The binder covers a mostly helical patch on 2-oxo-4-hydroxy-4-carboxy-5-ureidoimidazoline decarboxylase from Alphaproteobacteria, where leucine, tyrosine and histidine side chains lie among charged residues. Every structure and binding outcome here is computed rather than measured.

Target sequence: MMRKINQIEKSKFITIFNNIFENSSWIAEELYYLKPFENFDDLKSKMLSVFENTNYENQLKVIKNHPDLANKTKISNLSKESLNEQKKSQLDQCTDEEYKEFHHLNDKYKEKFGFPFILAVSGKSKIEILDIFRSRYLSDLNDELNQAKKQVLKIAELRLNEIKENY

Starting binder sequence: MSPEELREELKAEVRERSRRISVSIFEEAMAAEIDRDDFRRAGDPEGAARAQRRVEVLKREKERAKAERDRALRALD

Here is the predicted structure of the unmutated complex.
């Protein structure tokens, strides 16, 4: 596996890793120039470090690229990765009342913090997700920004693990 | 109704009550934050501090409500 990844030309490499971080192909491009990778854990560590070590403006841009959870009118427009993740938590199967709750929370959260709510939803029910959402709304801005970064990294790690299993 | 069906019904009632409490606390906290911001824009730091203390009380109420939900669910296991 690593021999193939280390030999893949730039455009194909970027295509494979483009949506590890939402619509952030520049991270995949920087990762390409960190070749060769010793193993997949080395690739993961380097990719997460690109996000961790970049400036605040770039980190915020990545955060702002994330889609809202359970956005009824836009759920079909999600990237493949985002759609699969939300389907696993049944966010494409909310009741009308649940969609109203998510819509209200998404709007108020973005109004308060200036970026979308980010949560790695794997293994969580809709009820758990809504409870976490309400609790995080009450966080201070700096604490919530740090949490958003942690969730971006968690989502990226989960997506990289899926690439490993499929490759 | 079987004992397991009754247990799940009771758990669902606990979860729904907890959800309503959580929503109420969230709405009150949001209103308190709006008041705090209004006081700040008006140059009233004492009013802003009172509103911020309201936010902190509501945060503690949220944690207590979560603990009560968790205890009620455990009692039904």
């Amino acid at each position: 596996m690593m021999r193939k990844i280390n030999q893949i030309e730039k455009s194909k490499f970027i295509t494979i890793f483009n949506n590890i971080f939402e619509n952030s192909s520049w991270i995949a491009e920087e990762l390409y120039y960190l070749k060769p990778f010793e193993n997949f854990d080395d690739l993961k560590s380097k990719m997460l470090s690109v996000f961790e070590n970049t400036n605040y403006e770039n980190q915020l841009k990545v955060i702002k690229n994330h889609p809202d959870l359970a956005n009824k009118t836009k759920i079909s427009n999600l990237s493949k990765e985002s759609l699969n993740e939300q389907k696993k938590s049944q966010l494409d199967q909310c009741t009308d009342e649940e969609y109203k709750e998510f819509h209200h929370l998404n709007d108020k959260y973005k109004e308060k913090f200036g970026f979308p709510f980010i949560l790695a939803v794997s293994g969580k029910s809709k009820i758990e997700i809504l409870d976490i959402f309400r609790s995080r709304y009450l966080s201070d801005l700096n604490d919530e920004l740090n949490q958003a970064k942690k969730q971006v990294l968690k989502i990226a790690e989960l997506r990289l693990n899926e690439i490993k299993e499929n490759y | 109704m079987s004992p397991e069906e009754l247990r799940e019904e009771l758990k669902a009632e606990v979860r729904e009550r907890s959800r309503r409490i959580s929503v109420s606390i969230f709405e009150e906290a949001m209103a308190a934050e709006i008041d705090r911001d209004d006081f700040r824009r008006a140059g009233d730091p004492e009013g802003a501090a009172r509103a911020q203390r309201r936010v902190e009380v509501l945060k503690r109420e949220k944690e207590r409500a979560k603990a009560e939900r968790d205890r009620a669910l455990r009692a039904l296991d």

The minibinder has 77 residues and meets the target with two helices; every residue numbered above 100 is the target's. Each mutant is built from and compared with the reference, the best design so far, which at first is the starting binder.

Is Ala29→Glu with Lys62→Phe bad news for binding?

Prediction: Yes, very bad news. Ala29, on the binder's first helix, only grazes Leu138, while Lys62, on the second, rests against Leu138 and forms a salt bridge with Asp131. Phenylalanine cannot supply that charge, but the mutant has no reliable placement, and neither edit can be singled out.

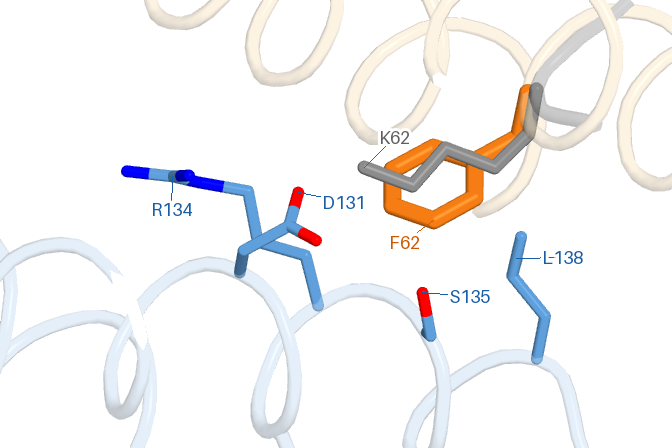
Lys62→Phe overlaid on the reference pose, with the old side chain gray, the new one orange, and target Asp131, Arg134, Ser135 and Leu138 blue. Only one of the repeated predictions is pictured each time, with dashes for its possible hydrogen bonds; only those that persist from model to model count as bonds in the text.

Would the Met30→Val mutant be preferred over the reference for engaging the target?

Prediction: Yes, it is expected to bind far better, and it becomes the reference. Both side chains sit against Lys108 and Tyr137 from the first helix. Nearby, Phe26 gains packing with Lys108 and Glu33 with Tyr137, so compact valine may let its neighbours settle closer. Lys62 trades its Asp131 salt bridge for a hydrogen bond to Ser135, while the Arg19 bridge to Glu101 and the Lys59 hydrogen bond to the Leu138 backbone disappear.

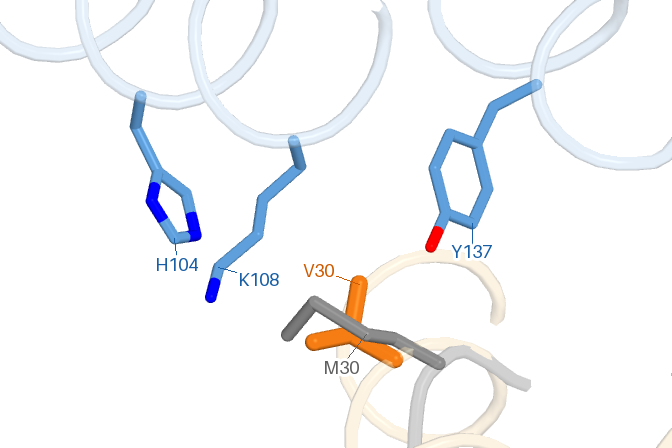
Met30→Val beside target His104, Lys108 and Tyr137.

Is Glu27→His with Glu33→Val positive, negative or null for affinity?

Prediction: Strongly negative, most likely. In the reference's first helix, Glu27 hydrogen-bonds to His104, and Glu33 pairs with Lys112 and hydrogen-bonds to Tyr137. Valine can make neither of Glu33's polar interactions, a plausible cost, although no dependable complex emerges to confirm it.

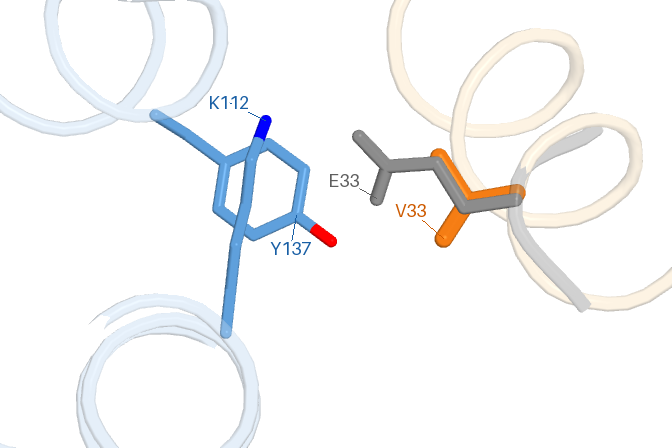
Glu33→Val overlaid on the reference pose, near target Lys112 and Tyr137.

Does Phe26→Asn with Glu33→Ala spell trouble for binding?

Prediction: Yes, serious trouble. Phe26, on the first helix, nestles among His104, Leu105, Lys108, Arg134 and Tyr137. The mutant docks differently, with Asn26 hydrogen-bonding to Asp131 and Ser135. Ala33 still touches Tyr137 but lacks glutamate's polar links, so either edit could contribute.

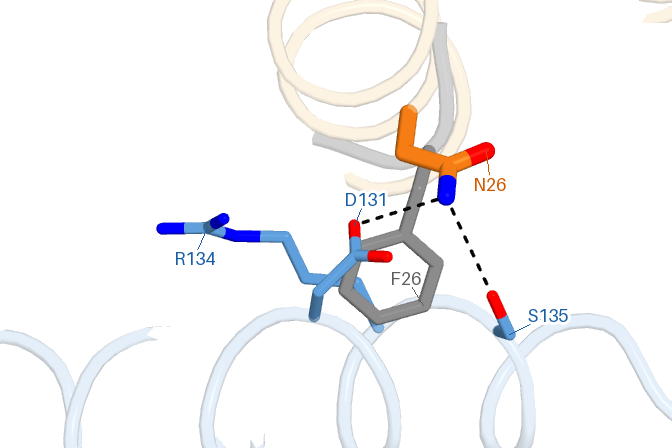
Phe26→Asn near target Asp131, Arg134 and Ser135, with the old binder overlaid on the new pose.

Would a mutant carrying Glu27→Ala and Lys62→Arg be favored over the reference?

Prediction: No, the reference is expected to bind far better. Alanine cannot keep Glu27's hydrogen bond to His104. Arginine preserves Lys62's charge but brings a bulkier tip to a position beside Ser135 and Leu138. The mutant cannot be placed with confidence, leaving the cause open.

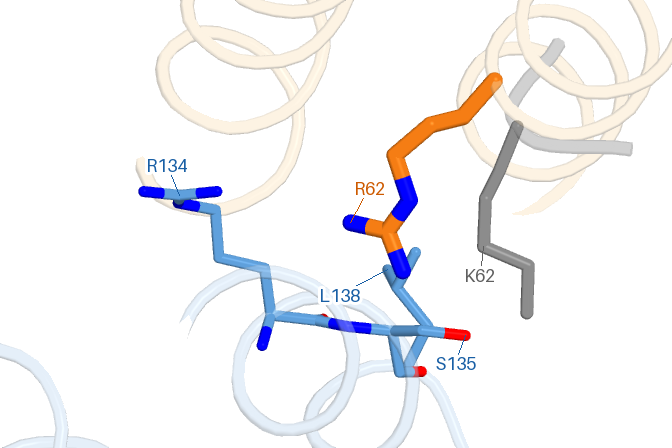
Lys62→Arg overlaid on the reference pose, near target Arg134, Ser135 and Leu138.

How does Val30→Trp with Lys59→Met rate for affinity: positive, negative or null?

Prediction: Very negative, most likely. Val30 fits against Lys108 and Tyr137, and Lys59, on the second helix, touches Leu138 and pairs with Asp140. No convincing arrangement is found for the mutant. Tryptophan may be too large where valine already outperforms methionine, but losing the lysine's charge could also matter.

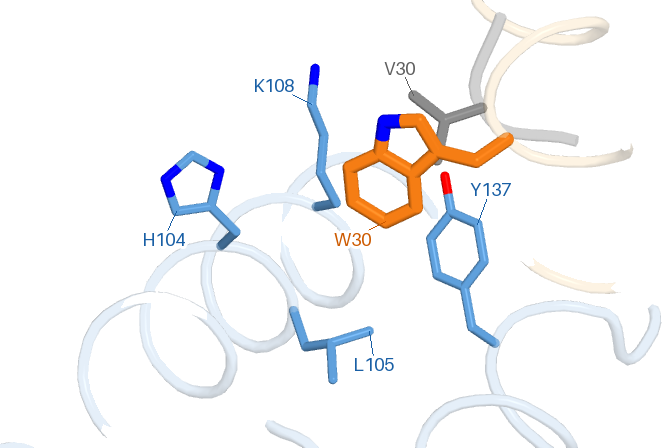
Val30→Trp beside target His104, Leu105, Lys108 and Tyr137.

Is Phe26→Asn on its own bad news for binding?

Prediction: Yes, it is bad news. The ring's broad packing is gone, and the binder shifts to a pose in which Asn26 touches Leu138. A small polar amide probably cannot replace a ring that covers Leu105, Tyr137 and the hydrocarbon stems of Lys108 and Arg134.

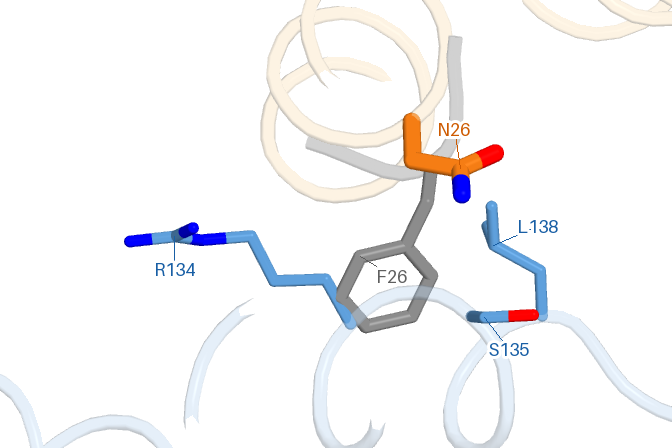
Phe26→Asn near target Arg134, Ser135 and Leu138, with the old binder overlaid on the new pose.

Would Ala29→Leu with Lys59→Glu engage the target better than the reference does?

Prediction: No, the reference has the better computed binding. Ala29 skims Tyr137 and Leu138, and Lys59 bridges to Asp140. The mutant sits differently, and neither new residue holds a lasting contact. Repulsion between Glu59 and Asp140 is one possible cause, and crowding by leucine another.

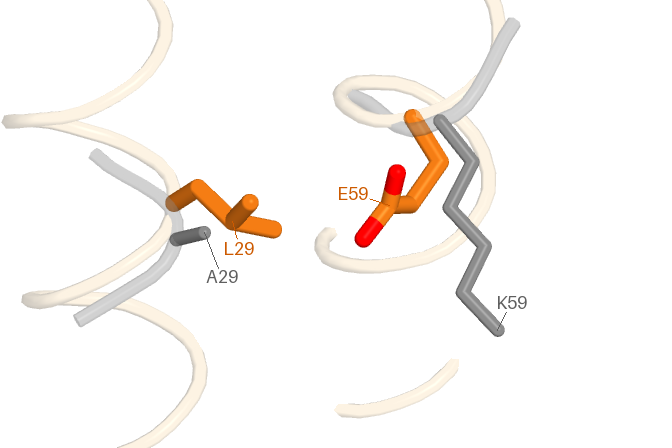
Lys59→Glu and Ala29→Leu, with the old binder overlaid on the new pose and no target residue close enough to draw.

Is Val23→Tyr positive, negative or null for affinity?

Prediction: Sharply negative, most likely. Val23, on the first helix, leans on Arg134. Tyrosine keeps that contact and also reaches Glu101, so the contacts do not explain the drop.

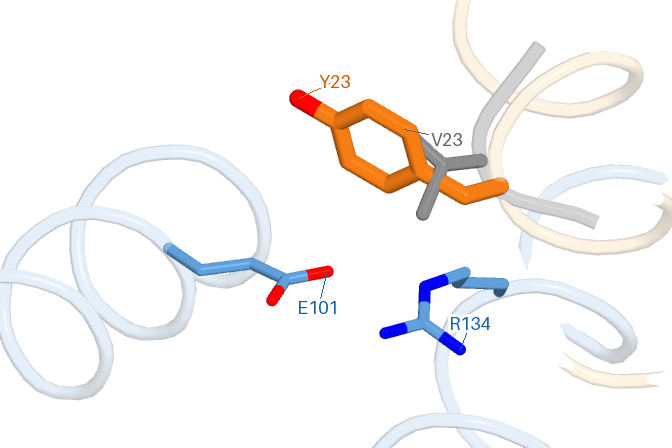
Val23→Tyr beside target Glu101 and Arg134.

Does Val23→His bode ill for binding?

Prediction: Yes, the expected loss is large. Histidine still lies against Arg134, while Lys62 loses its hydrogen bond to Ser135. That seems little for so large an effect; together with the tyrosine result, it suggests that position 23 suits an aliphatic side chain better than a ring.

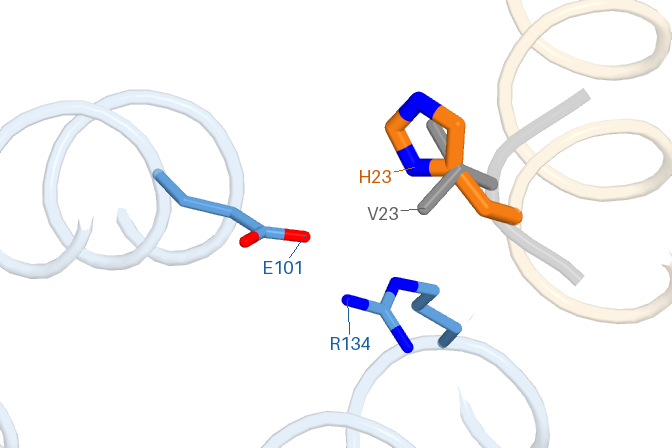
Val23→His beside target Glu101 and Arg134.

Would the mutant with Ser18→Arg and Val23→Ile be preferred over the reference?

Prediction: Yes, it is modelled to bind better, and both edits carry forward. Ser18, on the first helix, has no stable partner, whereas the long, positive arginine reaches Asp131 for a salt bridge. Isoleucine keeps valine's branching and its contact with Arg134. Arg19 regains Glu101, and Ile25 and Ala29 settle against Leu138, though Lys62 loses its Ser135 hydrogen bond. This comparison does not separate the two edits.

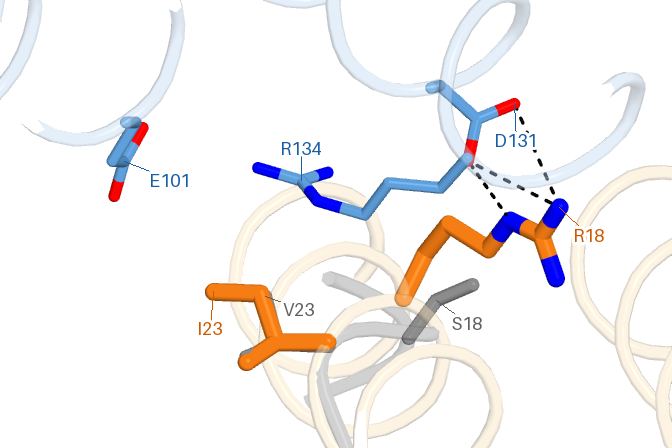
Val23→Ile and Ser18→Arg beside target Glu101, Asp131 and Arg134.

Does Phe26→Tyr with Lys62→Met count as positive, negative or null for affinity?

Prediction: Null, most likely, so the reference stays. Tyrosine hydrogen-bonds to His104 but gives up Lys108. Methionine touches Arg134, Ser135 and Leu138, where lysine meets only Ser135. Glu27's bond to His104 disappears, as does the packing of Ile25 against Leu138 and Glu33 against Lys112. Gains and losses may cancel.

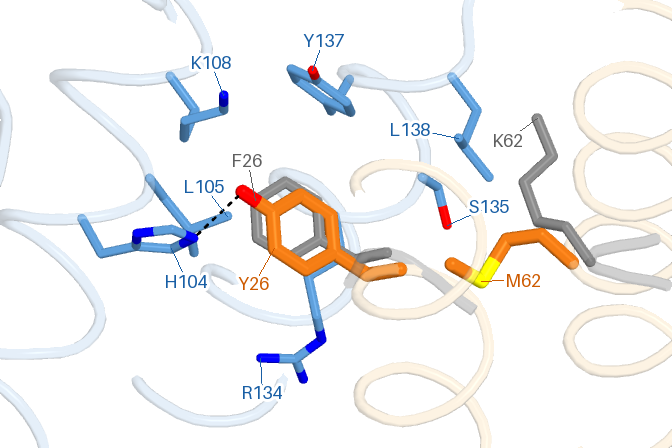
Phe26→Tyr and Lys62→Met among target His104, Lys108, Arg134, Ser135, Tyr137 and Leu138.

Is Ser22→Arg bad news for binding?

Prediction: Yes, very bad news. Ser22, on the first helix, only brushes Asp131 and Arg134. Arg22 forms a salt bridge with Asp131, but Arg18 loses its own, Ile25 leaves Leu138, and Phe26 leaves Lys108. The arginines may compete for one carboxylate, with the added bulk disturbing nearby packing.

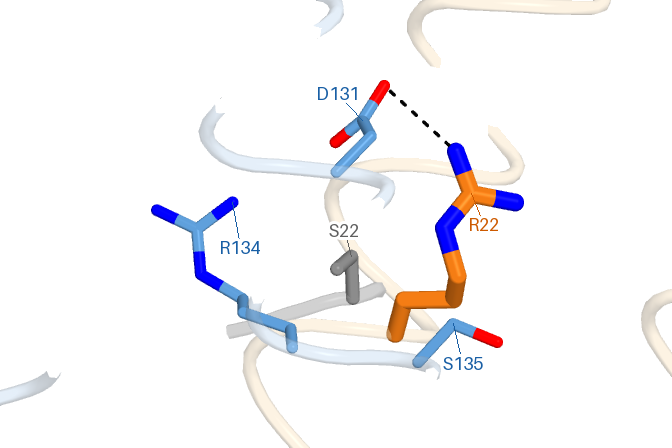
Ser22→Arg beside target Asp131, Arg134 and Ser135.

Would Phe26→Tyr with Ala51→Gln be a better choice than the reference for engaging the target?

Prediction: No, the reference is expected to bind better. Tyr26 again bonds to His104 and loses Lys108, while Glu27 loses its His104 bond. Position 51, on the second helix, has no persistent target contact before or after. Tyrosine is thus the likelier cause, though it is not tested alone.

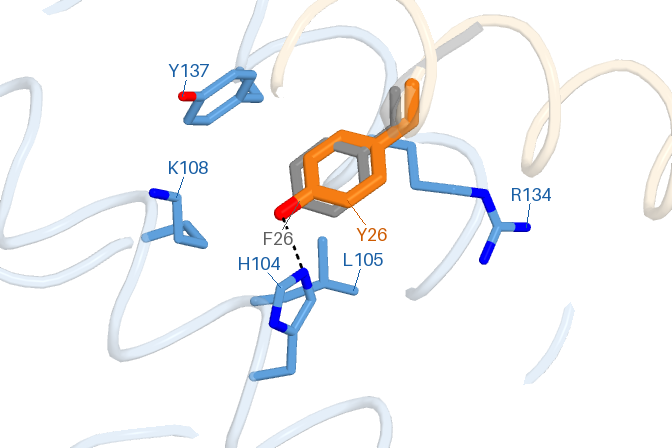
Phe26→Tyr among target His104, Leu105, Lys108, Arg134 and Tyr137.

How does Lys62→Met with Arg69→His rate for affinity: positive, negative or null?

Prediction: Positive, most likely, and this mutant becomes the reference. Met62 adds Arg134 and Leu138 to lysine's Ser135 contact, as suits a flexible nonpolar chain, and Ser22 gains a hydrogen bond to Arg134. Farther along the second helix, His69 gives up arginine's salt bridge to Asp131. Lys59 also loses Asp140, and Ile25 loses Leu138. Better packing may outweigh these losses, but the credit belongs to the pair.

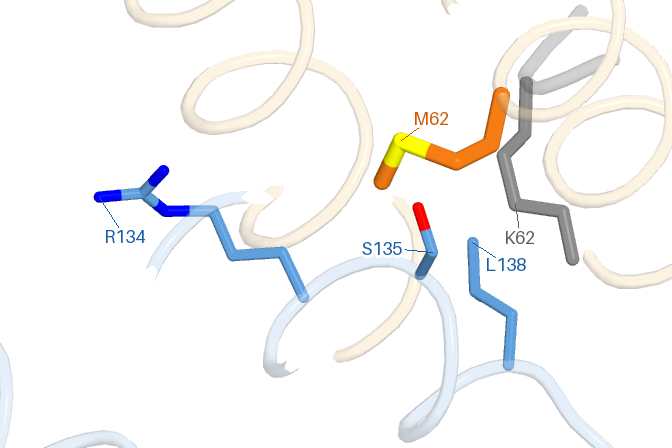
Lys62→Met beside target Arg134, Ser135 and Leu138.

Does Arg18→Ser spell trouble for binding?

Prediction: Yes, computed binding weakens, so Arg18 stays. Arginine lies against Asp131 and pairs with its charge, while serine holds no regular contact. This lone edit supports a role for that salt bridge, at least once Arg69 is gone.

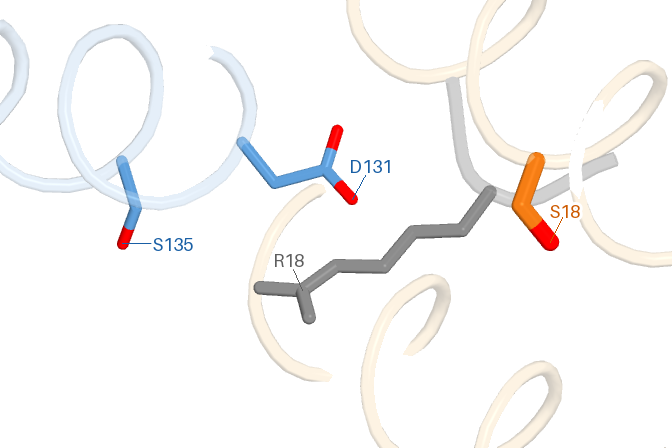
Arg18→Ser beside target Asp131 and Ser135.

The best design overall carries Ser18→Arg, Val23→Ile, Met30→Val, Lys62→Met and Arg69→His. It is predicted to bind far better than the start, with a confidently modelled interface.

Final binder sequence: MSPEELREELKAEVRERRRRISISIFEEAVAAEIDRDDFRRAGDPEGAARAQRRVEVLKREMERAKAEHDRALRALD

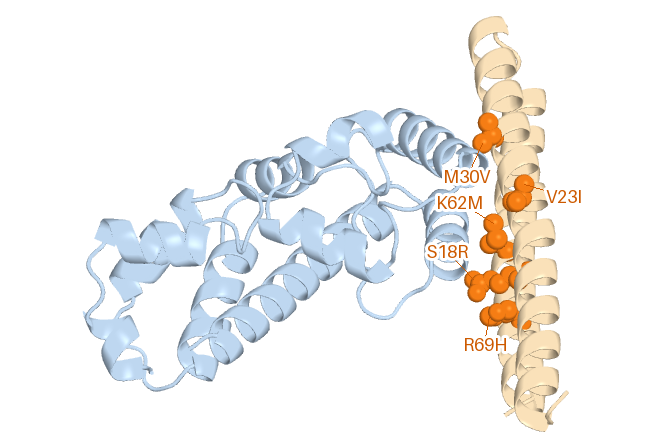
The whole final complex, with the target pale blue, the binder pale orange, and side chains that differ from the start as orange spheres.

Against this target, the predictions favor a nonpolar core on the binder's first helix: phenylalanine at 26 among His104, Leu105, Lys108, Arg134 and Tyr137, compact valine at 30, and isoleucine or valine at 23 against Arg134. Ala29 and the second helix's Lys59 and Met62 cover Leu138, with methionine favored in combination with His69.

Around that core, the favored design pairs Arg18 with Asp131, Arg19 with Glu101, Glu27 with His104, and Glu33 with Lys112 and Tyr137, while small Ser22 hydrogen-bonds to Asp131 and Arg134. The predictions argue against asparagine at 26, tyrosine or histidine at 23, and a second arginine at 22. On the weaker evidence of paired edits, they also discourage tyrosine at 26, tryptophan at 30, larger residues at 29, and replacing Glu27, Glu33 or Lys59.